The starting design is a 90-residue helical minibinder set against bacterial urease, of which the target sequence may represent a single domain.

Target sequence: MLALRSSCEHCNVPLSPESGEAMICSFECTFCITCVTELLKEVCPNCGGGFEKRPVRPKELLIKYPASTTVVHKPVAIVAHHKTIKA

Starting design: FHEREAYRALRRQARKILKKGLSERRLRRIARLAARRFRRSARKEKNPSREERELLLFNPLFMELRKAGVSMRNARNIAKGARDEVMKNQ

Here is the predicted structure of the unmutated complex.
């Protein structure tokens, strides 16, 4: 089940379940669209895969299937990431 | 970049983008913290490319604006403008 992480892994901006600004990779690592576009250059720093917009869970289903309470804040070494992409 | 350079760029961009602007105390704090973050990351980089310099400038500006409570859209736009202003002077 998609975890719906509460914040961007890099910048820690809140990403509520309703947010249109959350991006996920195939392993559900979650970043905001600004970090994905401006810093990560569309490449996940954890798996090397791409990003897609996180789907919104219907509001009524959030009661039975709530968002994750786990906070993941692991800022990325951005220049090192960029060098990995270029290699 | 130095704290004074970051301060001037942030002030100009915040005035353009925010209706209320940012207080002088907030601007100086953001500039100080962004310059410190930049120095830590830049110290690790020998002869950065132009693209690497853009990242080195954008990241600290953006992260400190976000920590200060500036919205994601406004923080992105202020950080991009301030980065570009600093890059123009180099």

The binder's third helix supplies most of the interface. Its Leu55, Leu56, Phe58, Phe62 and Met63 cover a largely nonpolar target surface that includes Cys11, Thr34, Leu39, Ile78 and Val79, while its Asn59 hydrogen-bonds to target His10. At one end, binder Glu45, Glu51 and Glu52 face the target helix carrying His82, Lys83 and Lys86. Alongside, the binder's fourth helix brings Met72, Arg76 and Lys80 to the region around target Thr34 and Glu38.

All structures and outcomes here come from computer prediction, with no laboratory measurement behind them. Each variant is compared with the parent, the best design up to that point.

Q: What happens with E51D and E52F together, in the binder's third helix?

A: The variant is far less likely to bind, by the model. In the parent, Glu51 touches target His82 and forms a salt bridge with Lys86, while Glu52 rests on target Val79. The variant cannot be placed reliably. Shortening one acid and replacing the other with a ring may suit this basic region poorly, but the effects cannot be separated.

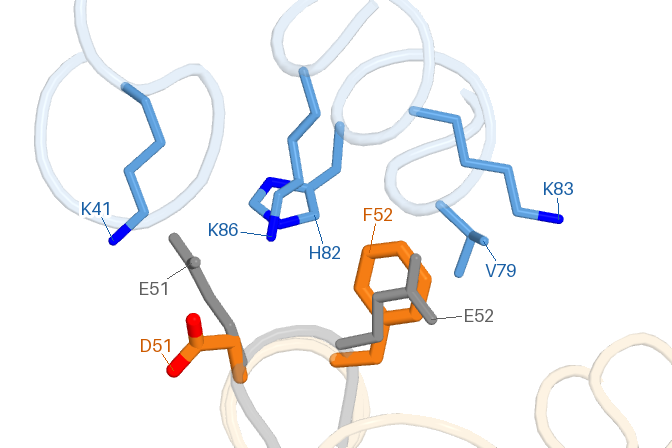
E51D and E52F are shown with old side chains in gray, new ones in orange, and target Lys41, Val79, His82, Lys83 and Lys86 in blue. Throughout, dashed lines are the polar contacts of just the one model drawn; some don't hold up in repeat predictions, and the text doesn't count them.

Q: How does R76P, in the fourth helix, fare?

A: It is computed to be unfavorable. Arg76 lies against target Thr34 and Glu38, whereas proline reaches only Thr34. The substitution removes a positive charge beside an acid, and proline may also strain the helix.

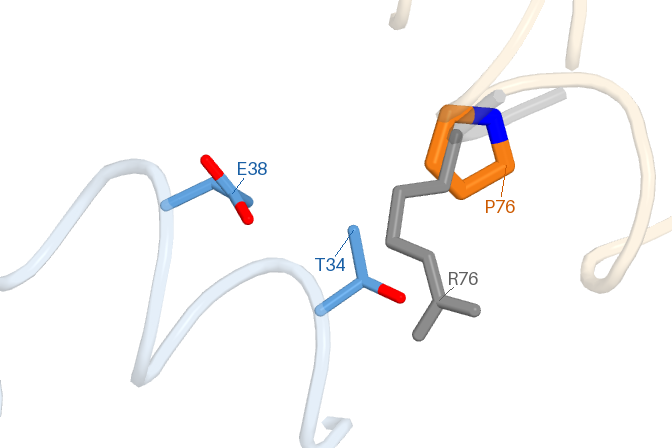
R76P is shown with target Thr34 and Glu38.

Q: What does N59L do in the middle of the third helix?

A: By the model, it makes binding less likely. Leucine keeps the contact with target Leu39 but cannot make asparagine's hydrogen bond to His10. The binder also shifts: its Glu45 finds the target backbone at Ile78 and Val79, and the salt bridges to target Lys83 and Lys86 disappear. The cost may therefore extend beyond the missing bond.

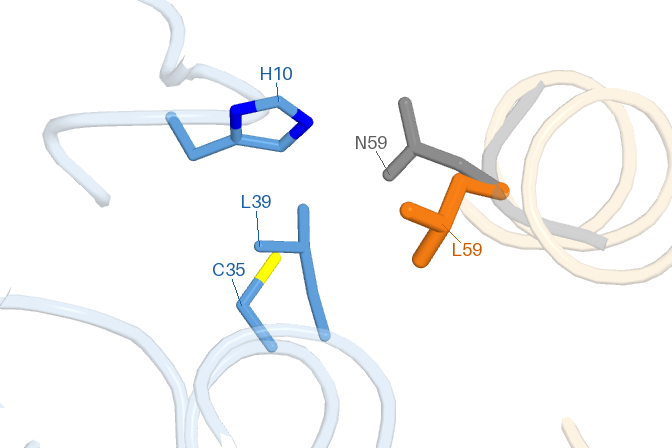
N59L appears with target His10, Cys35 and Leu39, the old binder overlaid on the new pose.

Q: What about R76M, which puts methionine in the fourth helix?

A: The computed effect is unfavorable. Methionine touches target Thr34 and Glu38 just as arginine does, and it suits helices well. Since proline and methionine both fall short, the positive charge near Glu38 probably matters.

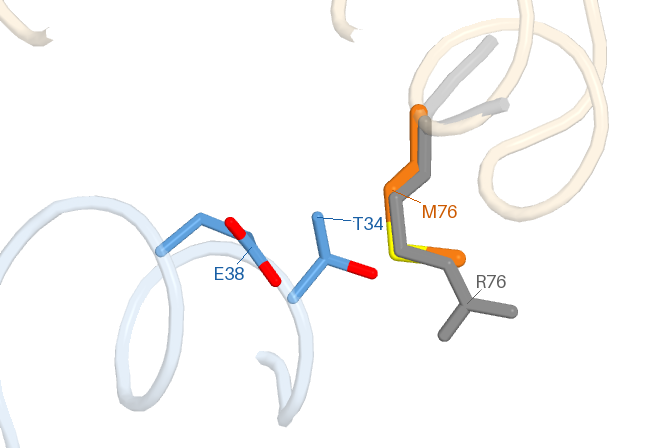
R76M sits beside target Thr34 and Glu38.

Q: What follows from F1M, at the binder's N-terminus, with L33R, in its second helix?

A: This variant is more likely to bind, by the model, and becomes the parent. Neither position keeps a contact with the target before or after, so the contacts do not explain the gain, and neither substitution can take sole credit.

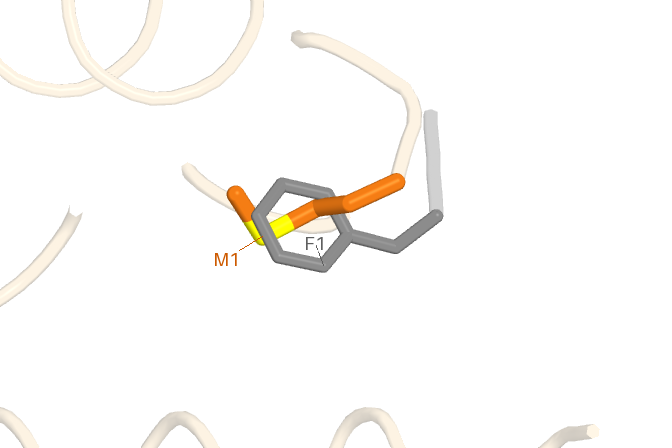
F1M is shown, with no target residue near enough to draw.

Q: How does the design respond to N59Y and M72N, in the third and fourth helices?

A: The pair is computed to be about neutral, and the parent stays. Tyrosine trades the hydrogen bond to target His10 for packing against His10 and Cys11, and still touches Leu39. Met72 spans target Val13, Glu21, Cys32 and Thr34, while Asn72 touches Glu21 and hydrogen-bonds to Thr34. Gains and losses may cancel.

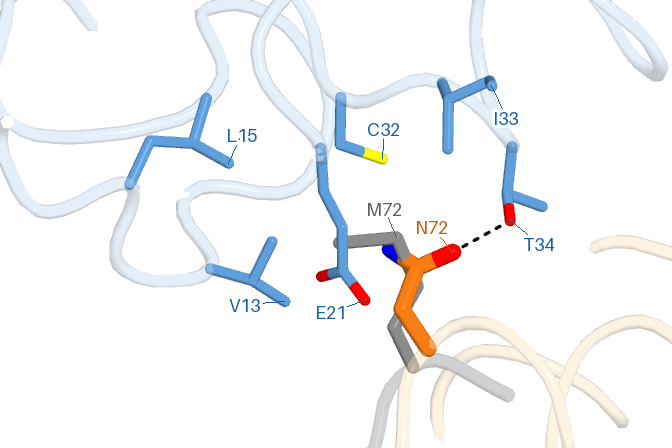
M72N is shown among target Val13, Leu15, Glu21, Cys32, Ile33 and Thr34.

Q: What is the effect of K19P, in a binder loop?

A: Binding is about as likely as before, by the model, and the substitution is not kept. Neither lysine nor proline has a lasting target contact here, and loops often accommodate proline.

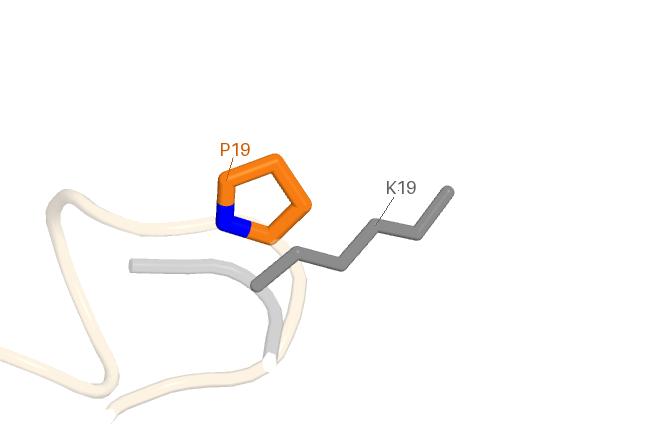
K19P is shown, with no target residue within drawing range.

Q: How does E51N, an amide in place of an acid, compare?

A: It is computed to be unfavorable. Glu51 leans on target His82 in this parent, while the shorter asparagine only grazes His82 and Lys86. Lost reach and lost negative charge are both plausible causes.

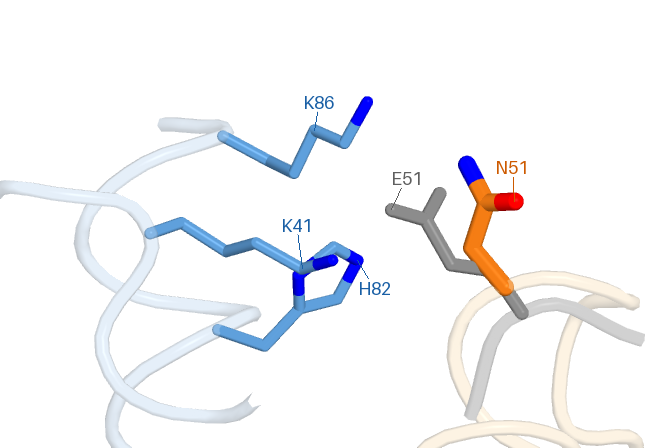
E51N appears near target Lys41, His82 and Lys86.

Q: What comes of combining E51D and L56A in the third helix?

A: The model makes this variant far less likely to bind. Aspartate keeps the charge but hardly reaches target His82 or Lys86, and alanine retains little of leucine's contact with target Val79. Both shorter side chains seem to loosen the fit against the same target helix, in unknown shares.

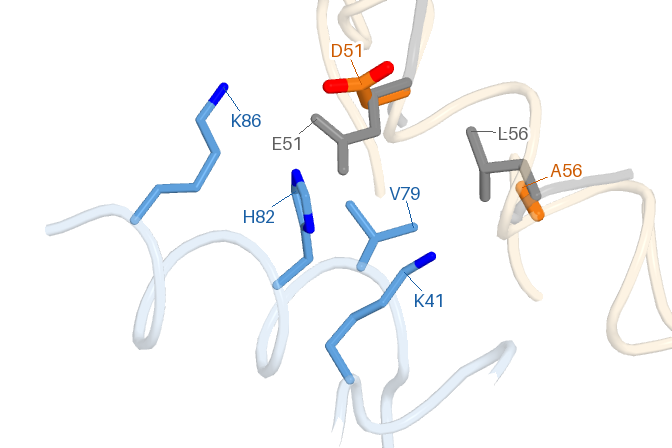
E51D and L56A are shown with target Lys41, Val79, His82 and Lys86.

Q: Where does F58N, at the center of the interface, leave the design?

A: It is computed to be strongly unfavorable. The parent's Phe58 ring covers target Glu38 and Leu39, and with asparagine no dependable arrangement of the complex emerges. A small polar amide probably cannot replace that broad hydrophobic surface.

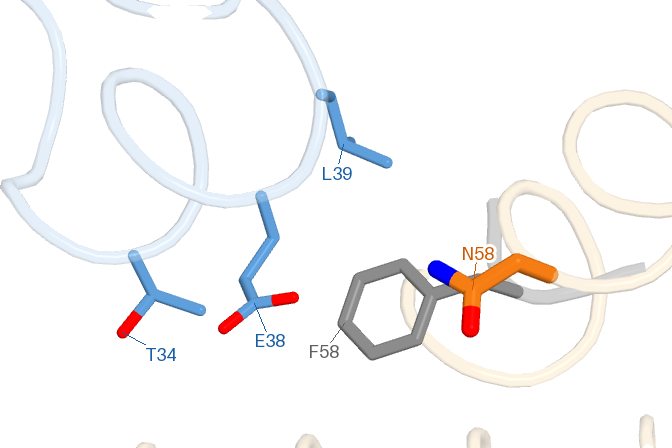
F58N is shown opposite target Thr34, Glu38 and Leu39.

Q: What happens with N59T, which keeps position 59 polar?

A: Binding becomes far less likely, by the model. Threonine still hydrogen-bonds to target His10 but loses Leu39. Binder Met63 also leaves His10, and binder Glu45 loses its bridge to target Lys83. The hydrogen bond alone is evidently not enough, and threonine's branch next to the backbone may fit this helical site poorly.

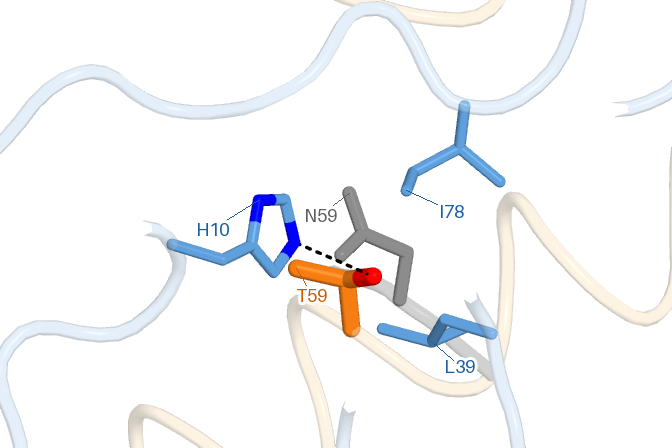
N59T appears with target His10, Leu39 and Ile78.

Q: And with N59S at the same position?

A: The computed effect is roughly neutral, so Asn59 stays. Serine preserves both the hydrogen bond to target His10 and the contact with Leu39, while binder Glu52 takes over from Glu45 in pairing with target Lys83. This suggests that threonine's difficulty lies in its shape, since both carry a hydroxyl.

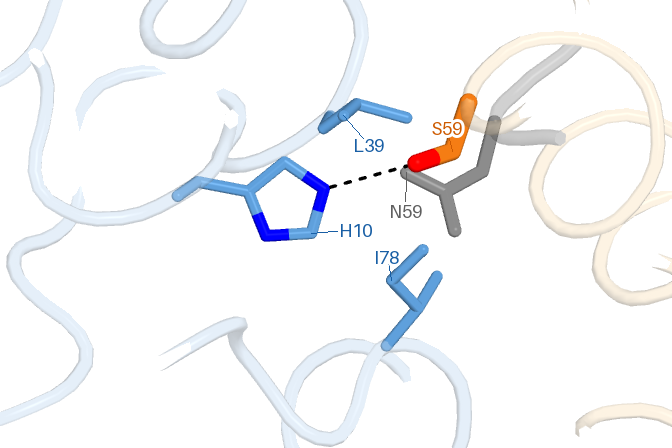
N59S appears with target His10, Leu39 and Ile78.

Q: How do E45N, in the loop before the third helix, and E51F fare together?

A: They are computed to be strongly unfavorable. Asn45 stays on target Val79 but gives up the salt bridge to Lys83. Phe51 keeps target His82 and adds Lys41. Extra packing apparently does not make up for removing two acids from a lysine-rich neighborhood.

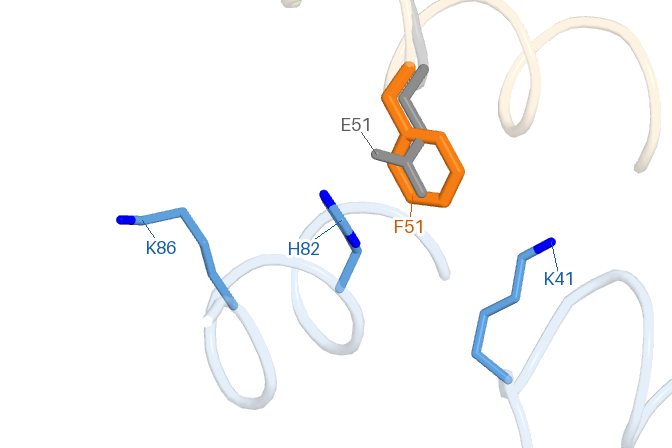
E51F is shown with target Lys41, His82 and Lys86.

Q: What does E45V do on its own?

A: It leaves binding about equally likely, by the model, and is not carried forward. Valine also keeps target Val79 and loses the bridge to Lys83. That bridge looks dispensable, which casts suspicion on E51F in the previous variant without isolating it.

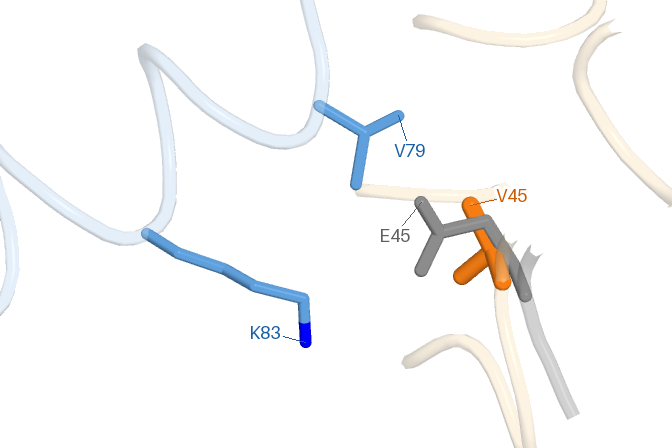
E45V sits beside target Val79 and Lys83.

Q: What is the result of E52N, in the third helix?

A: The variant is much less likely to bind, by the model. Glu52 touches target Val79 and His82 in the parent, but asparagine reaches only Val79. Farther off, binder Phe62 gains target Cys32 and Cys35, and binder Lys80 loses its packing with target Glu38. Glutamate's length and charge probably both suit this basic region.

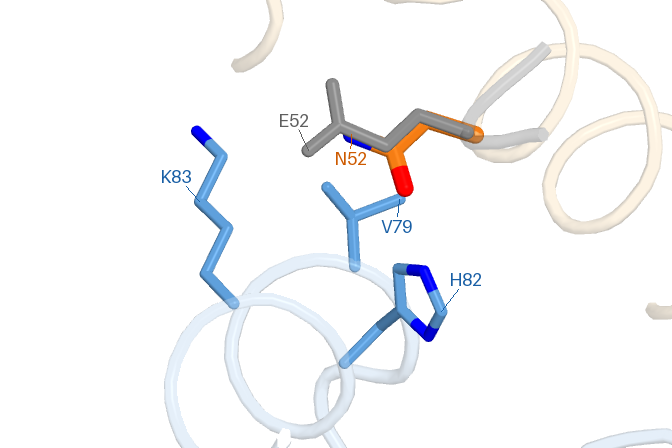
E52N is shown with target Val79, His82 and Lys83.

Q: How does P60A, within the third helix, turn out?

A: It is computed to be favorable and joins the parent. Neither residue holds a contact with the target. Elsewhere, binder Arg76 gains a salt bridge with target Glu38, while binder Glu45 and Met63 lose their links to target Lys83 and His10, respectively. Alanine restores a backbone hydrogen-bond donor, which may steady the main interface helix.

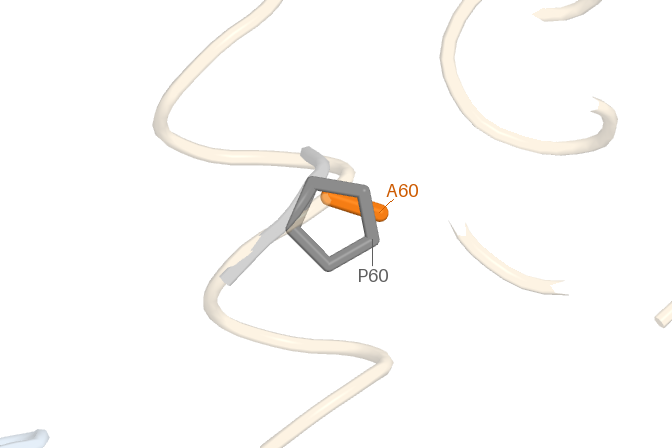
P60A is shown, with no target residue close enough to include.

Q: What does E51S do to this parent?

A: By the model, binding is less likely. Glu51 here touches target His82 and pairs with Lys86. Serine sustains neither contact, and neighboring binder Glu52 also loses His82. As with asparagine, a short neutral side chain seems unable to span the gap.

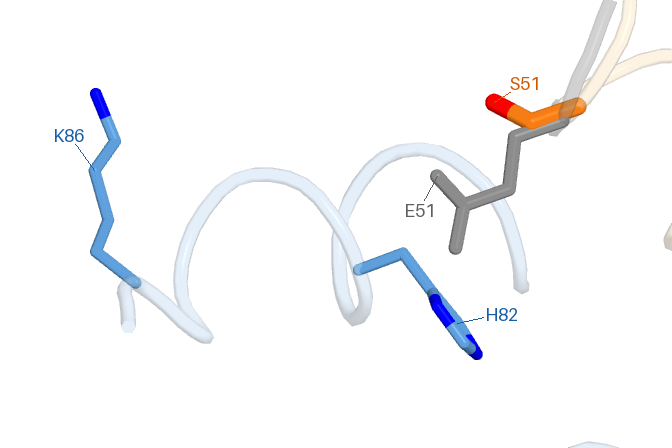
E51S appears with target His82 and Lys86.

Q: What about R66L, toward the far end of the third helix?

A: The substitution is computed to be favorable and is carried forward. Arginine touches target Val13, while leucine covers both Val13 and Cys11. Binder Glu52 also gains a salt bridge with target Lys83. A compact hydrophobic side chain plausibly matches this nonpolar patch better than a charged one.

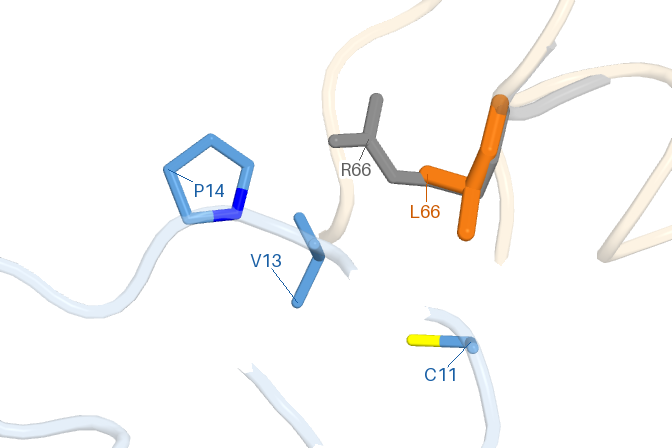
R66L is shown with target Cys11, Val13 and Pro14.

Q: How does F58Y, which adds a hydroxyl to the ring, fare?

A: It makes binding far less likely, by the model. Tyrosine keeps target Glu38 and Leu39 but loses Thr34. Binder Glu51 and Glu52 lose their bridges to target Lys86 and Lys83, although binder Met63 gains target His10 and Pro75. The hydroxyl may be hard to accommodate, disturbing contacts along the helix.

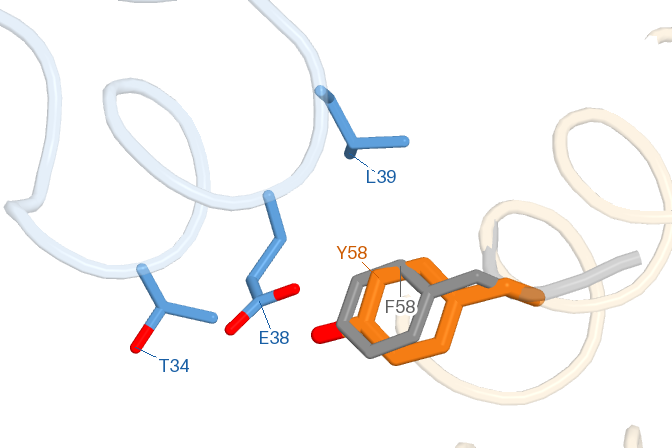
F58Y is shown opposite target Thr34, Glu38 and Leu39.

The best design overall carries F1M, L33R, P60A and R66L. By the model, it is far more likely to bind than the start, and its interface is predicted with confidence.

Final design: MHEREAYRALRRQARKILKKGLSERRLRRIARRAARRFRRSARKEKNPSREERELLLFNALFMELLKAGVSMRNARNIAKGARDEVMKNQ

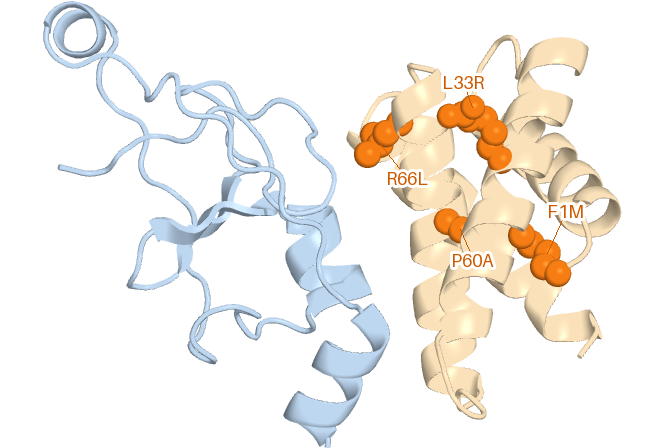
The whole final complex shows the target in pale blue, the binder in pale orange, and side chains that differ from the start as orange spheres.

Against this target, the predictions favor a proline-free third helix with a hydrophobic face: phenylalanine at binder position 58 against target Thr34, Glu38 and Leu39, and leucine at 66 against target Cys11 and Val13. Binder Leu55, Leu56, Phe62, Met63 and Met72 complete the packing, though none is varied alone. Position 59 suits asparagine or serine, which reach both target His10 and Leu39.

Around that core, they favor complementary charge: glutamates at binder positions 51 and 52 facing target His82, Lys83 and Lys86, and arginine at 76 joining binder Lys80 at target Glu38. Binder position 45 can do without its charge. The predictions argue against short or neutral replacements at 51 and 52, asparagine or tyrosine at 58, threonine or leucine at 59, and proline or methionine at 76.